Target, a pyridoxamine 5'-phosphate oxidase N-terminal domain-containing protein from Mycobacteriaceae: MSDEDIEAFLDSRPGWAALSTVDDDGFPHTVPLGYFRLGRDVVMGVRDGTRKVANVESNPNVSIMLEDGSSMADIRGVMIQGHARIVRDRDEAVELAREGARRRGVPESEWPTEPRPGATYIRVTPVKTSSWDYSSSTPDQA

Starting design, a 66-residue minibinder: GTRETLEAALRIADEQPDDDDLVNIAGSTVFRLQRAGIADPADRALAEEAHRKLEKAVPYFGLPNQ

Structure prediction before any mutation:
Amino acid sequence: MSDEDIEAFLDSRPGWAALSTVDDDGFPHTVPLGYFRLGRDVVMGVRDGTRKVANVESNPNVSIMLEDGSSMADIRGVMIQGHARIVRDRDEAVELAREGARRRGVPESEWPTEPRPGATYIRVTPVKTSSWDYSSSTPDQA
Amino acid sequence: GTRETLEAALRIADEQPDDDDLVNIAGSTVFRLQRAGIADPADRALAEEAHRKLEKAVPYFGLPNQ
Repeated sequence: MSDEDIEAFLDSRPGWAALSTVDDDGFPHTVPLGYFRLGRDVVMGVRDGTRKVANVESNPNVSIMLEDGSSMADIRGVMIQGHARIVRDRDEAVELAREGARRRGVPESEWPTEPRPGATYIRVTPVKTSSWDYSSSTPDQA
Repeated sequence: GTRETLEAALRIADEQPDDDDLVNIAGSTVFRLQRAGIADPADRALAEEAHRKLEKAVPYFGLPNQ
């Protein structure tokens, strides 16, 4: 996919992707998470005190993968290798919580003014993006 | 099938809300079922209940703009 196609794919998706983080013993730990885009970054809301949070704090190297398609003729996907950080700054966490509410269509009068207790964010800055698109290899027949 | 999957997601939400991996998997599963479309109205209601319970345990971010 072109860079423009990759951005459109990431923005139009249902907002779930697989996140892989590195355990202390070097094994990957992979879990599906909700996400949204903010500039070039991928933002994921998570429960604090969890394995994925500890993994990111000890090793910022992560991968994100998402794929869409109902058949081999329309499969598309993106894999992002990136550097992750845990958002510990309160003002940044509130900004992200408000952006998440905005994307869900929450009325602005109901947007949070405090971080969600027991939650934090993983913010991933892309380093390398790979993509695949099998739909473009199928001739249009009509 | 769909009913059994939604009931399993509800059991995770009710009985294992502290198992972060299971809660995230259940949340993703319910979301993907809802996006694919659920034909049975009773199953749609069950999916909405599961969604509400799992959202309390894990923030859902990055849902599509509507």

The binder's second helix lies across target strand residues Trp16, His29, Val31, Pro32 and Leu33, with salt bridges to target Lys52 and Asp68 at either end. The end of its third helix and the loop that follows reach target Gly45, Arg47, Arg104 and Arg116.

All structures and binding outcomes here are computed, not measured. Each step is built on and compared with the reference, the best design so far.

## Step 1: Arg35Ser

Binder Arg35, in helix 2, forms a salt bridge with target Asp68 but sits near the like charge of target Arg13. Predicted binding after Arg35Ser is about unchanged, and the start remains the reference. The variant has no reliable pose, so it is only a guess that lost attraction and relieved repulsion cancel.

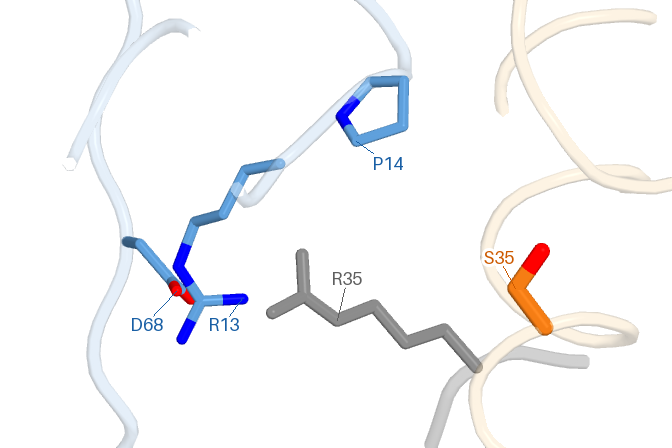
Arg35Ser near target Arg13, Pro14 and Asp68, with the old side chain gray, the new one orange and target residues blue. Throughout, dashed lines are the polar contacts of just the one model drawn; the description keeps to bonds found in a majority of the models.

## Step 2: Asp20Thr/Pro64Val

Binder Asp20, in helix 2, touches target Thr50 and pairs with Lys52, while the binder's loop residue Pro64 has no steady partner. The variant's predicted affinity comes out behind the reference. Its placement is uncertain, and although losing the salt bridge is a plausible cost, either swap could be responsible.

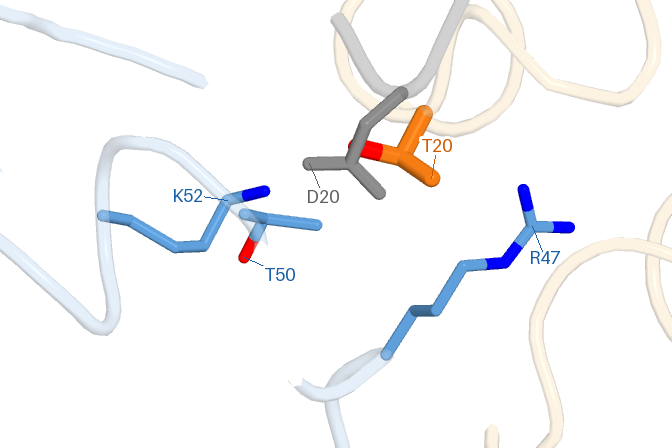
Asp20Thr beside target Arg47, Thr50 and Lys52.

## Step 3: Ile25Lys

Binder Ile25, in helix 2, rests against target Pro32. The binder bearing Ile25Lys is predicted to engage about as tightly as the reference, and the swap is not kept. No dependable structure shows how the lysine sits.

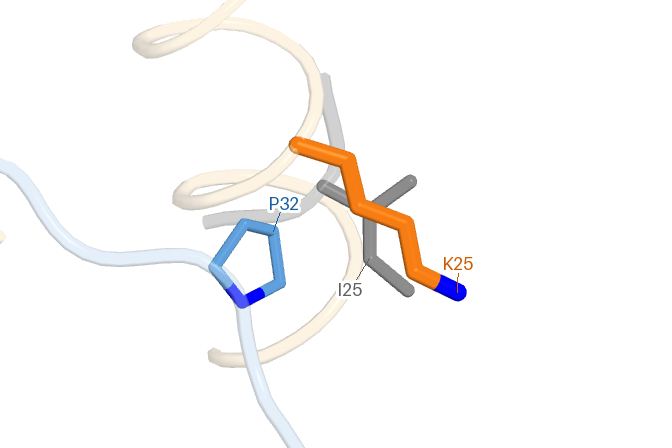
Ile25Lys beside target Pro32.

## Step 4: Ala57Leu

Binder Ala57 ends helix 3 and has a backbone hydrogen bond to target Arg47. With Ala57Leu in place, the binder is predicted to outbind the reference by a wide margin and replaces it. The backbone bond persists, while binder Pro59 gains contact with target Gly45, and binder Tyr60 with target Gly34 and Tyr35. Leucine adds no contact itself, so it may help by seating the neighboring loop.

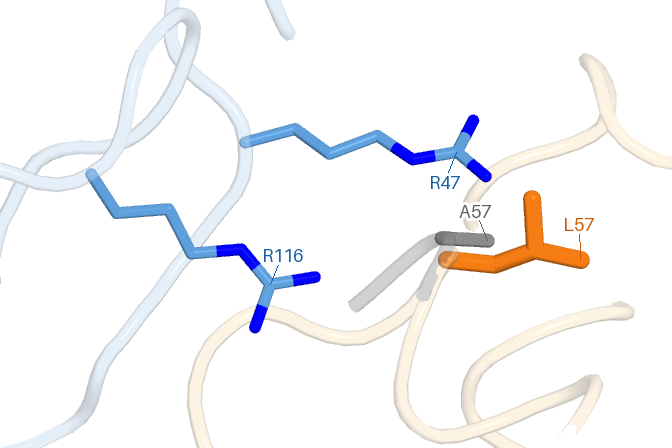
Ala57Leu near target Arg47 and Arg116.

## Step 5: Asp18His

Binder Asp18, in the loop before helix 2, only grazes target Arg47. Introduced here, Asp18His is a setback for predicted binding. Histidine makes equally little contact, but binder Asp20 loses its salt bridge to target Arg47, binder Pro59 its backbone bond to target Arg116, and binder Tyr60 its contact with target Gly34. The negative charge may help position the binder beside Arg47.

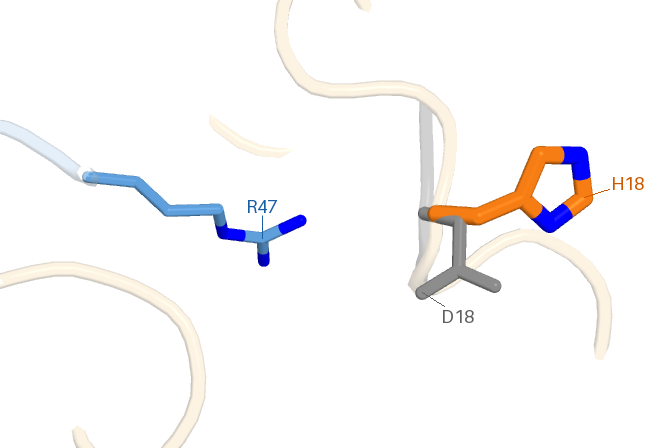
Asp18His beside target Arg47.

## Step 6: Asp21Thr

Binder Asp21, in helix 2, hydrogen-bonds to target His29. In the Asp21Thr variant, modelled recognition of the target is poorer. Threonine merely brushes target Val31, and binder Pro59 slips off target Arg116. The branched side chain probably cannot reach the histidine as the carboxylate does.

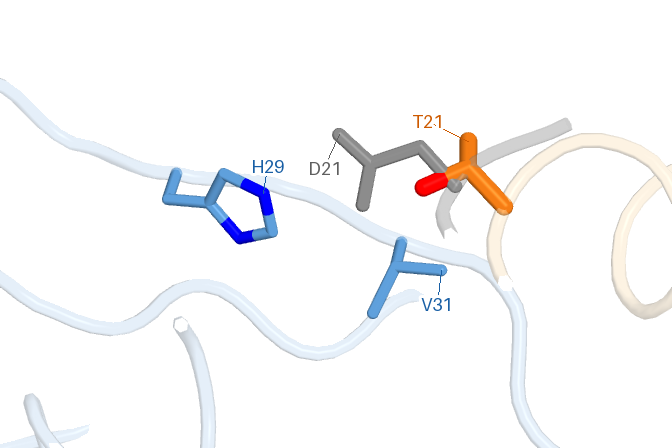
Asp21Thr near target His29 and Val31.

## Step 7: Gly62Pro

Binder Gly62, in the terminal loop, makes a backbone hydrogen bond to target Trp16. Predicted binding after Gly62Pro is improved, and this variant becomes the reference. Proline trades that bond for packing against target Gly15, Trp16 and Gly34, though binder Glu55 and Pro59 lose contacts with target Arg116. The ring likely fills space beside the target's glycines while stiffening the loop.

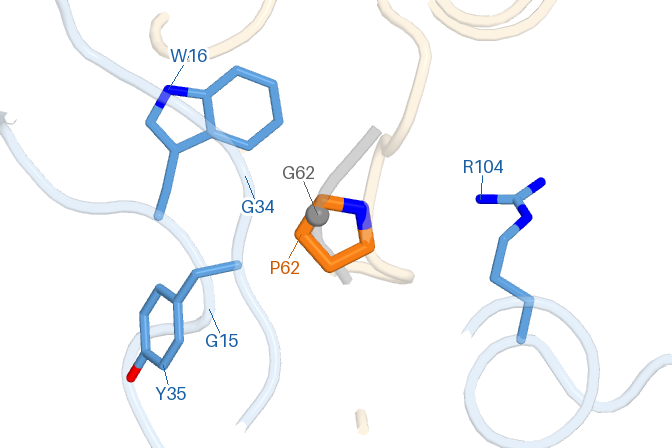
Gly62Pro among target Gly15, Trp16, Gly34, Tyr35 and Arg104.

## Step 8: Pro17Tyr/Asp18Gln

Binder loop residue Pro17 bonds through its backbone to target Arg47, which binder Asp18 scarcely reaches. The computed affinity of Pro17Tyr/Asp18Gln comes out about even, so the reference stands. Both new residues repeat the old contacts. Binder Glu55 regains its backbone bond to target Arg116 as binder Leu57 loses its own to target Arg47. Unless tyrosine compensates, charge at position 18 is dispensable, and the cost in step 5 may be particular to histidine.

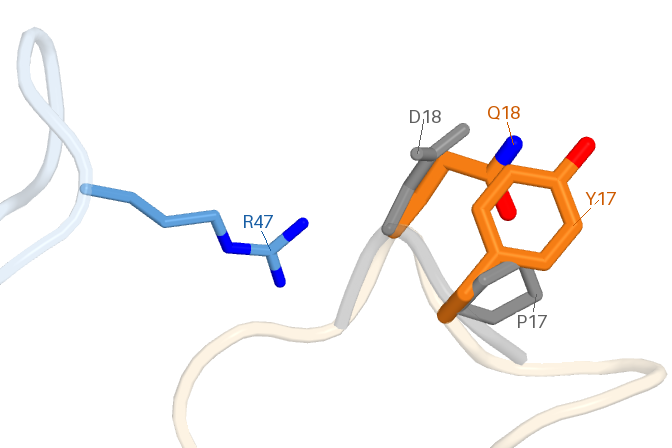
Pro17Tyr/Asp18Gln beside target Arg47.

## Step 9: Tyr60Asp

Binder Tyr60, in the terminal loop, lies against target Gly34, Tyr35, Phe36, Gly100 and Arg104. The binder bearing Tyr60Asp is expected to engage less tightly than the reference. Aspartate gives up the packing for a salt bridge to target Arg104, which loses its bonds to binder Glu55 and Phe61. A charge pair seems a poor substitute for the ring's broad surface.

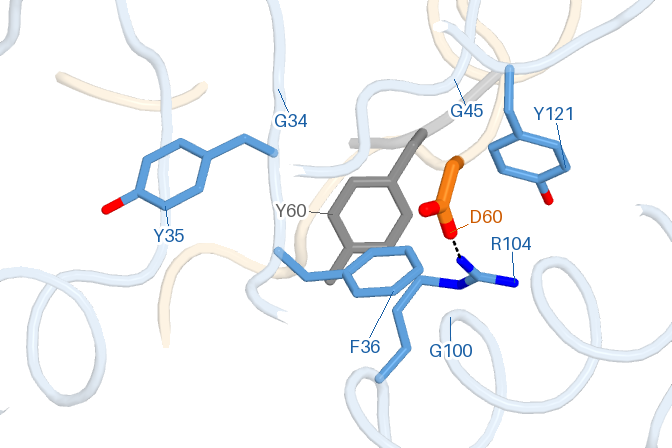
Tyr60Asp among target Gly34, Tyr35, Phe36, Gly100 and Arg104.

## Step 10: Leu57Phe/Leu63Asp

Binder Leu57 holds the backbone bond to target Arg47, and the binder's loop residue Leu63 leans on target Arg104. With Leu57Phe/Leu63Asp in place, the binder is predicted to outbind the reference, and both swaps carry forward. Both contacts remain, binder Glu55 regains its backbone bond to target Arg116, and binder Arg35 no longer crowds the charge of target Arg13. Aspartate may suit the nearby arginine and phenylalanine may brace the helix end, but neither is tested alone.

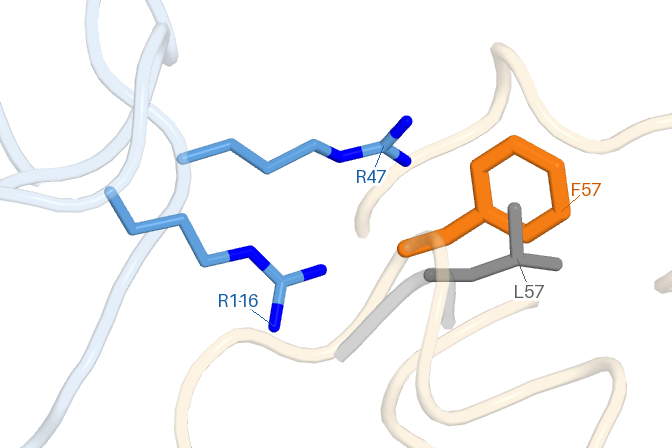
Leu57Phe near target Arg47 and Arg116.

## Step 11: Pro59Trp

Binder loop residue Pro59 nestles among target Gly45, Val46, Arg47, Arg116 and Ala119. Pro59Trp is a large setback for predicted binding. Tryptophan touches the same residues, but binder Glu55 and Phe57 lose their backbone bonds to the target, even as binder Asp18 gains one. Added bulk and the loss of proline's constraint probably displace the adjoining backbone.

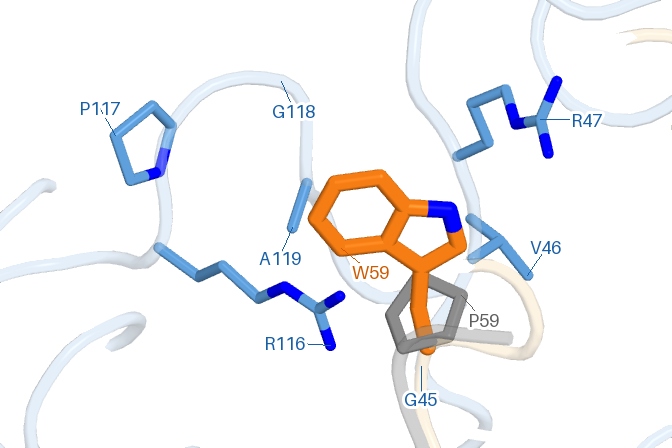
Pro59Trp among target Gly45, Val46, Arg47, Arg116 and Ala119.

## Step 12: Val23Pro/Tyr60Lys

Binder Val23, in helix 2, skims target Arg47, while binder Tyr60 spans the surface from target Gly34 to Arg104. In this variant, computed recognition is far poorer, and no trustworthy pose emerges. Proline could disrupt the helix, and lysine replaces the ring with a positive charge near target Arg104. Their effects cannot be separated.

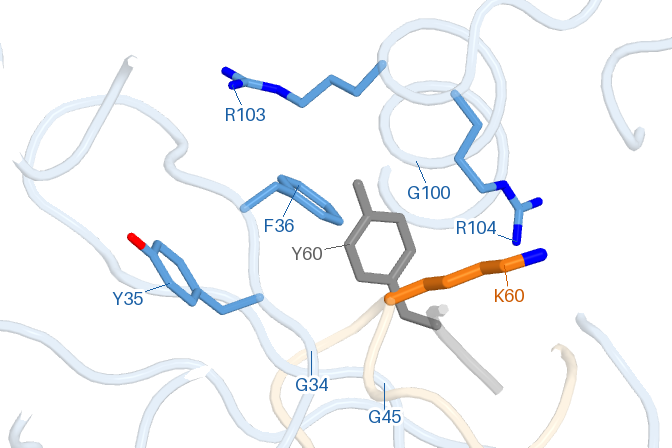
Tyr60Lys, laid onto the earlier design's pose, near target Tyr35, Phe36, Arg103 and Arg104.

## Step 13: Tyr60Asn

A small neutral amide replaces the binder ring that covers target Gly34, Tyr35, Phe36, Gly100 and Arg104. Predicted binding after Tyr60Asn is reduced. Asparagine still touches target Phe36 and hydrogen-bonds to Arg104, but the other packing is gone. As with aspartate, a polar bond apparently does not repay the lost surface.

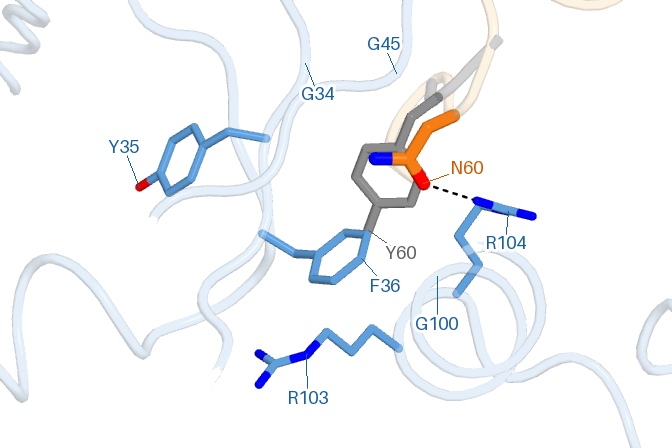
Tyr60Asn among target Gly34, Tyr35, Phe36 and Arg104.

## Step 14: Pro62His

Binder Pro62 sits against target Gly15, Trp16 and Gly34. The modelled affinity of Pro62His comes out far behind the reference. Histidine keeps target Gly15 and bonds to the backbone of Tyr35, but leaves Trp16 and Gly34. Binder Asn24 also loses target Val31 and Leu33, and binder Phe57 its bond to target Arg47, suggesting that the larger ring shifts the whole binder.

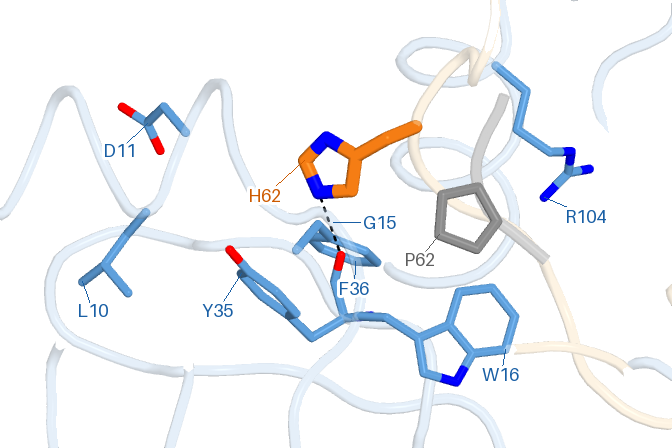
Pro62His near target Gly15, Trp16, Tyr35 and Phe36.

## Step 15: Glu55Gln/Pro59Glu

Binder Glu55, in helix 3, has a backbone bond to target Arg116, which also borders the hollow holding binder Pro59. The binder bearing both swaps is predicted to engage less tightly than the reference. Gln55 has no stable contact, while Glu59 keeps most of proline's neighbors and forms a salt bridge with target Arg116. Lost rigidity at position 59 would fit step 11, though Gln55 may share the cost.

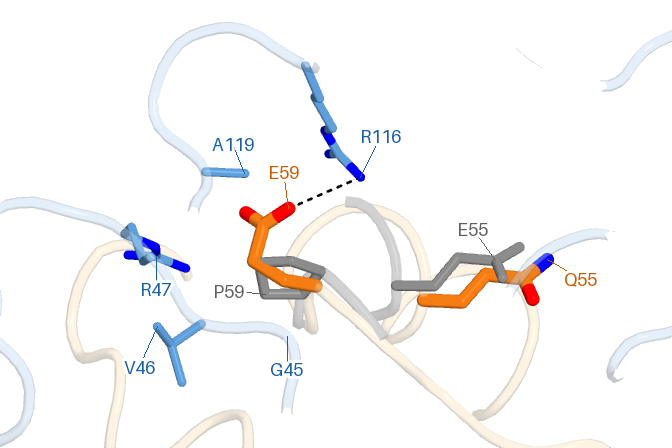
Glu55Gln/Pro59Glu near target Gly45, Val46, Arg47, Arg116 and Ala119.

## Step 16: Ser28Gly/Glu55Arg

Binder Ser28, in helix 2, touches target Trp16 and Pro32, and binder Glu55 bonds to target Arg116. With Ser28Gly/Glu55Arg in place, the binder is predicted to roughly match the reference, which stays. Glycine hardly reaches target Trp16. Arg55 keeps the backbone bond and lies against target Arg104 despite their like charges. Neither original side chain seems essential, although opposing effects could cancel.

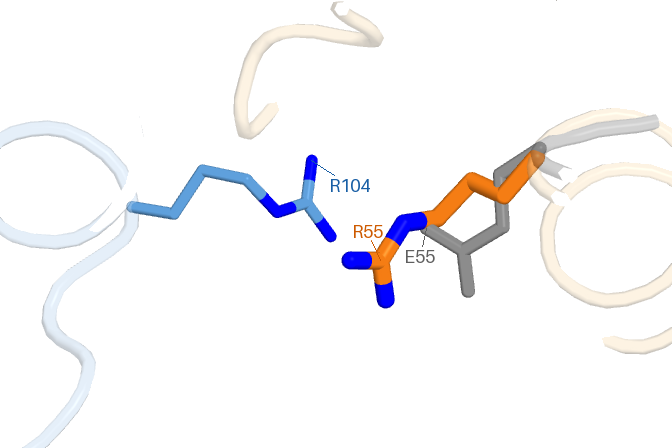
Glu55Arg beside target Arg104.

## Step 17: Lys56Glu

Binder Lys56, in helix 3, makes a backbone hydrogen bond to target Arg116. Lys56Glu is an essentially neutral change for predicted binding and is not kept. The bond survives the charge reversal, presumably because it does not involve the binder's side chain.

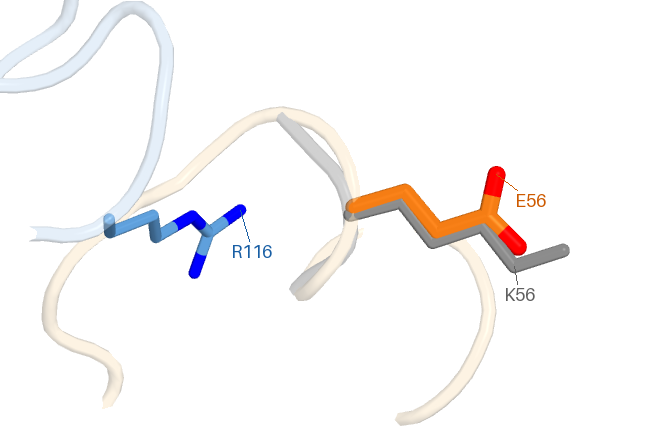
Lys56Glu beside target Arg116.

## Step 18: Ser28Thr/Val58Asp

Binder Ser28 and loop residue Val58 both touch target Trp16, and the serine also meets target Pro32. In this variant, predicted recognition is far poorer. Threonine preserves serine's contacts, but Asp58 leaves the tryptophan and only brushes target Gly45 and Arg116. Binder Phe61 loses the tryptophan too. Charge in a hydrophobic cluster is the likelier cause, though the pair does not isolate it.

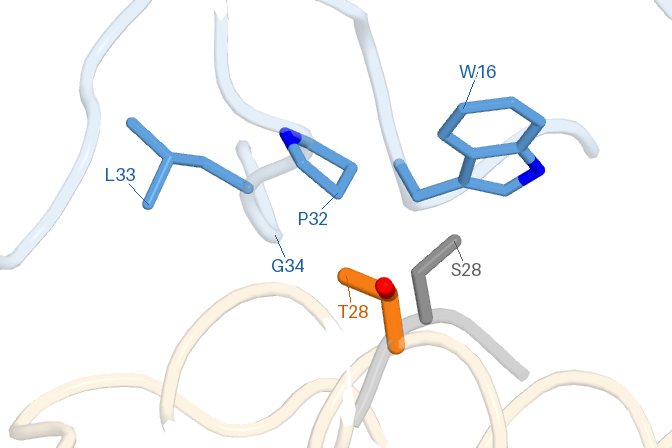
Ser28Thr near target Trp16, Pro32, Leu33 and Gly34.

## Step 19: Ser28Trp/Tyr60Met

Binder Ser28 adjoins target Trp16 and Pro32, while binder Tyr60 links the target's Gly34–Phe36 stretch to Gly100 and Arg104. Predicted binding after Ser28Trp/Tyr60Met is reduced. Trp28 keeps serine's partners. Met60 retains that stretch but exchanges target Gly100 and Arg104 for Val43, Met44, Gly45 and Tyr121, and binder Asn24 loses target Leu33. Either the missing ring at 60 or the bulk at 28 could outweigh the new packing.

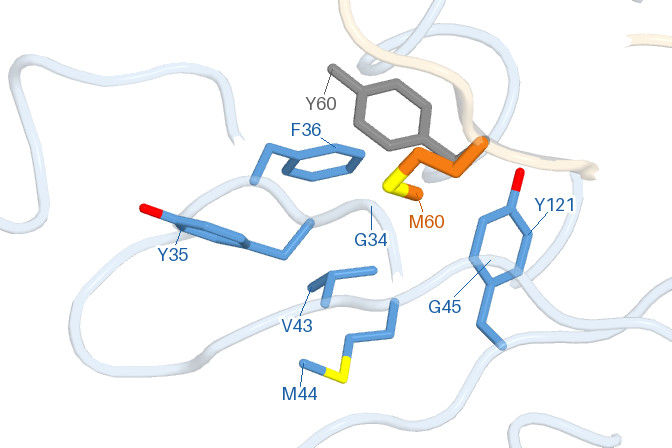
Tyr60Met among target Gly34, Tyr35, Phe36, Val43, Met44, Gly45 and Tyr121.

## What the target wants

The best design comes from step 10, carries Ala57Phe/Gly62Pro/Leu63Asp, and has a confidently modelled interface with far better predicted binding than the start: GTRETLEAALRIADEQPDDDDLVNIAGSTVFRLQRAGIADPADRALAEEAHRKLEKFVPYFPDPNQ

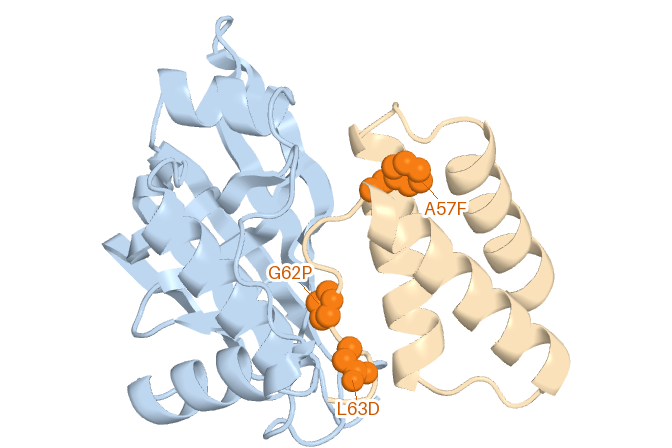
The final complex, with the target pale blue, the binder pale orange and side chains that differ from the start as orange spheres.

The predictions favor a firm, largely hydrophobic binder loop after helix 3. That means proline at 59 against target Gly45–Arg47, tyrosine at 60 across target Gly34–Phe36, and proline at 62 joining binder Val58 and Phe61 around target Trp16. They also favor a large hydrophobic residue at 57. Aspartate at 63, beside target Arg104, is supported only together with Phe57.

In helix 2, they favor Asp21 facing target His29 and, less certainly, Asp20 between target Arg47 and Lys52. Binder positions 17, 55 and 56 bond through the backbone and appear more tolerant.

The changes to avoid, on these predictions, are bulky rings at 59 or 62, short polar residues at 60, histidine at 18, and probably charge at 58 or proline within helix 2. Although the site is rich in arginine, the variants that gain a salt bridge at the expense of Pro59 or Tyr60 are predicted to bind less well.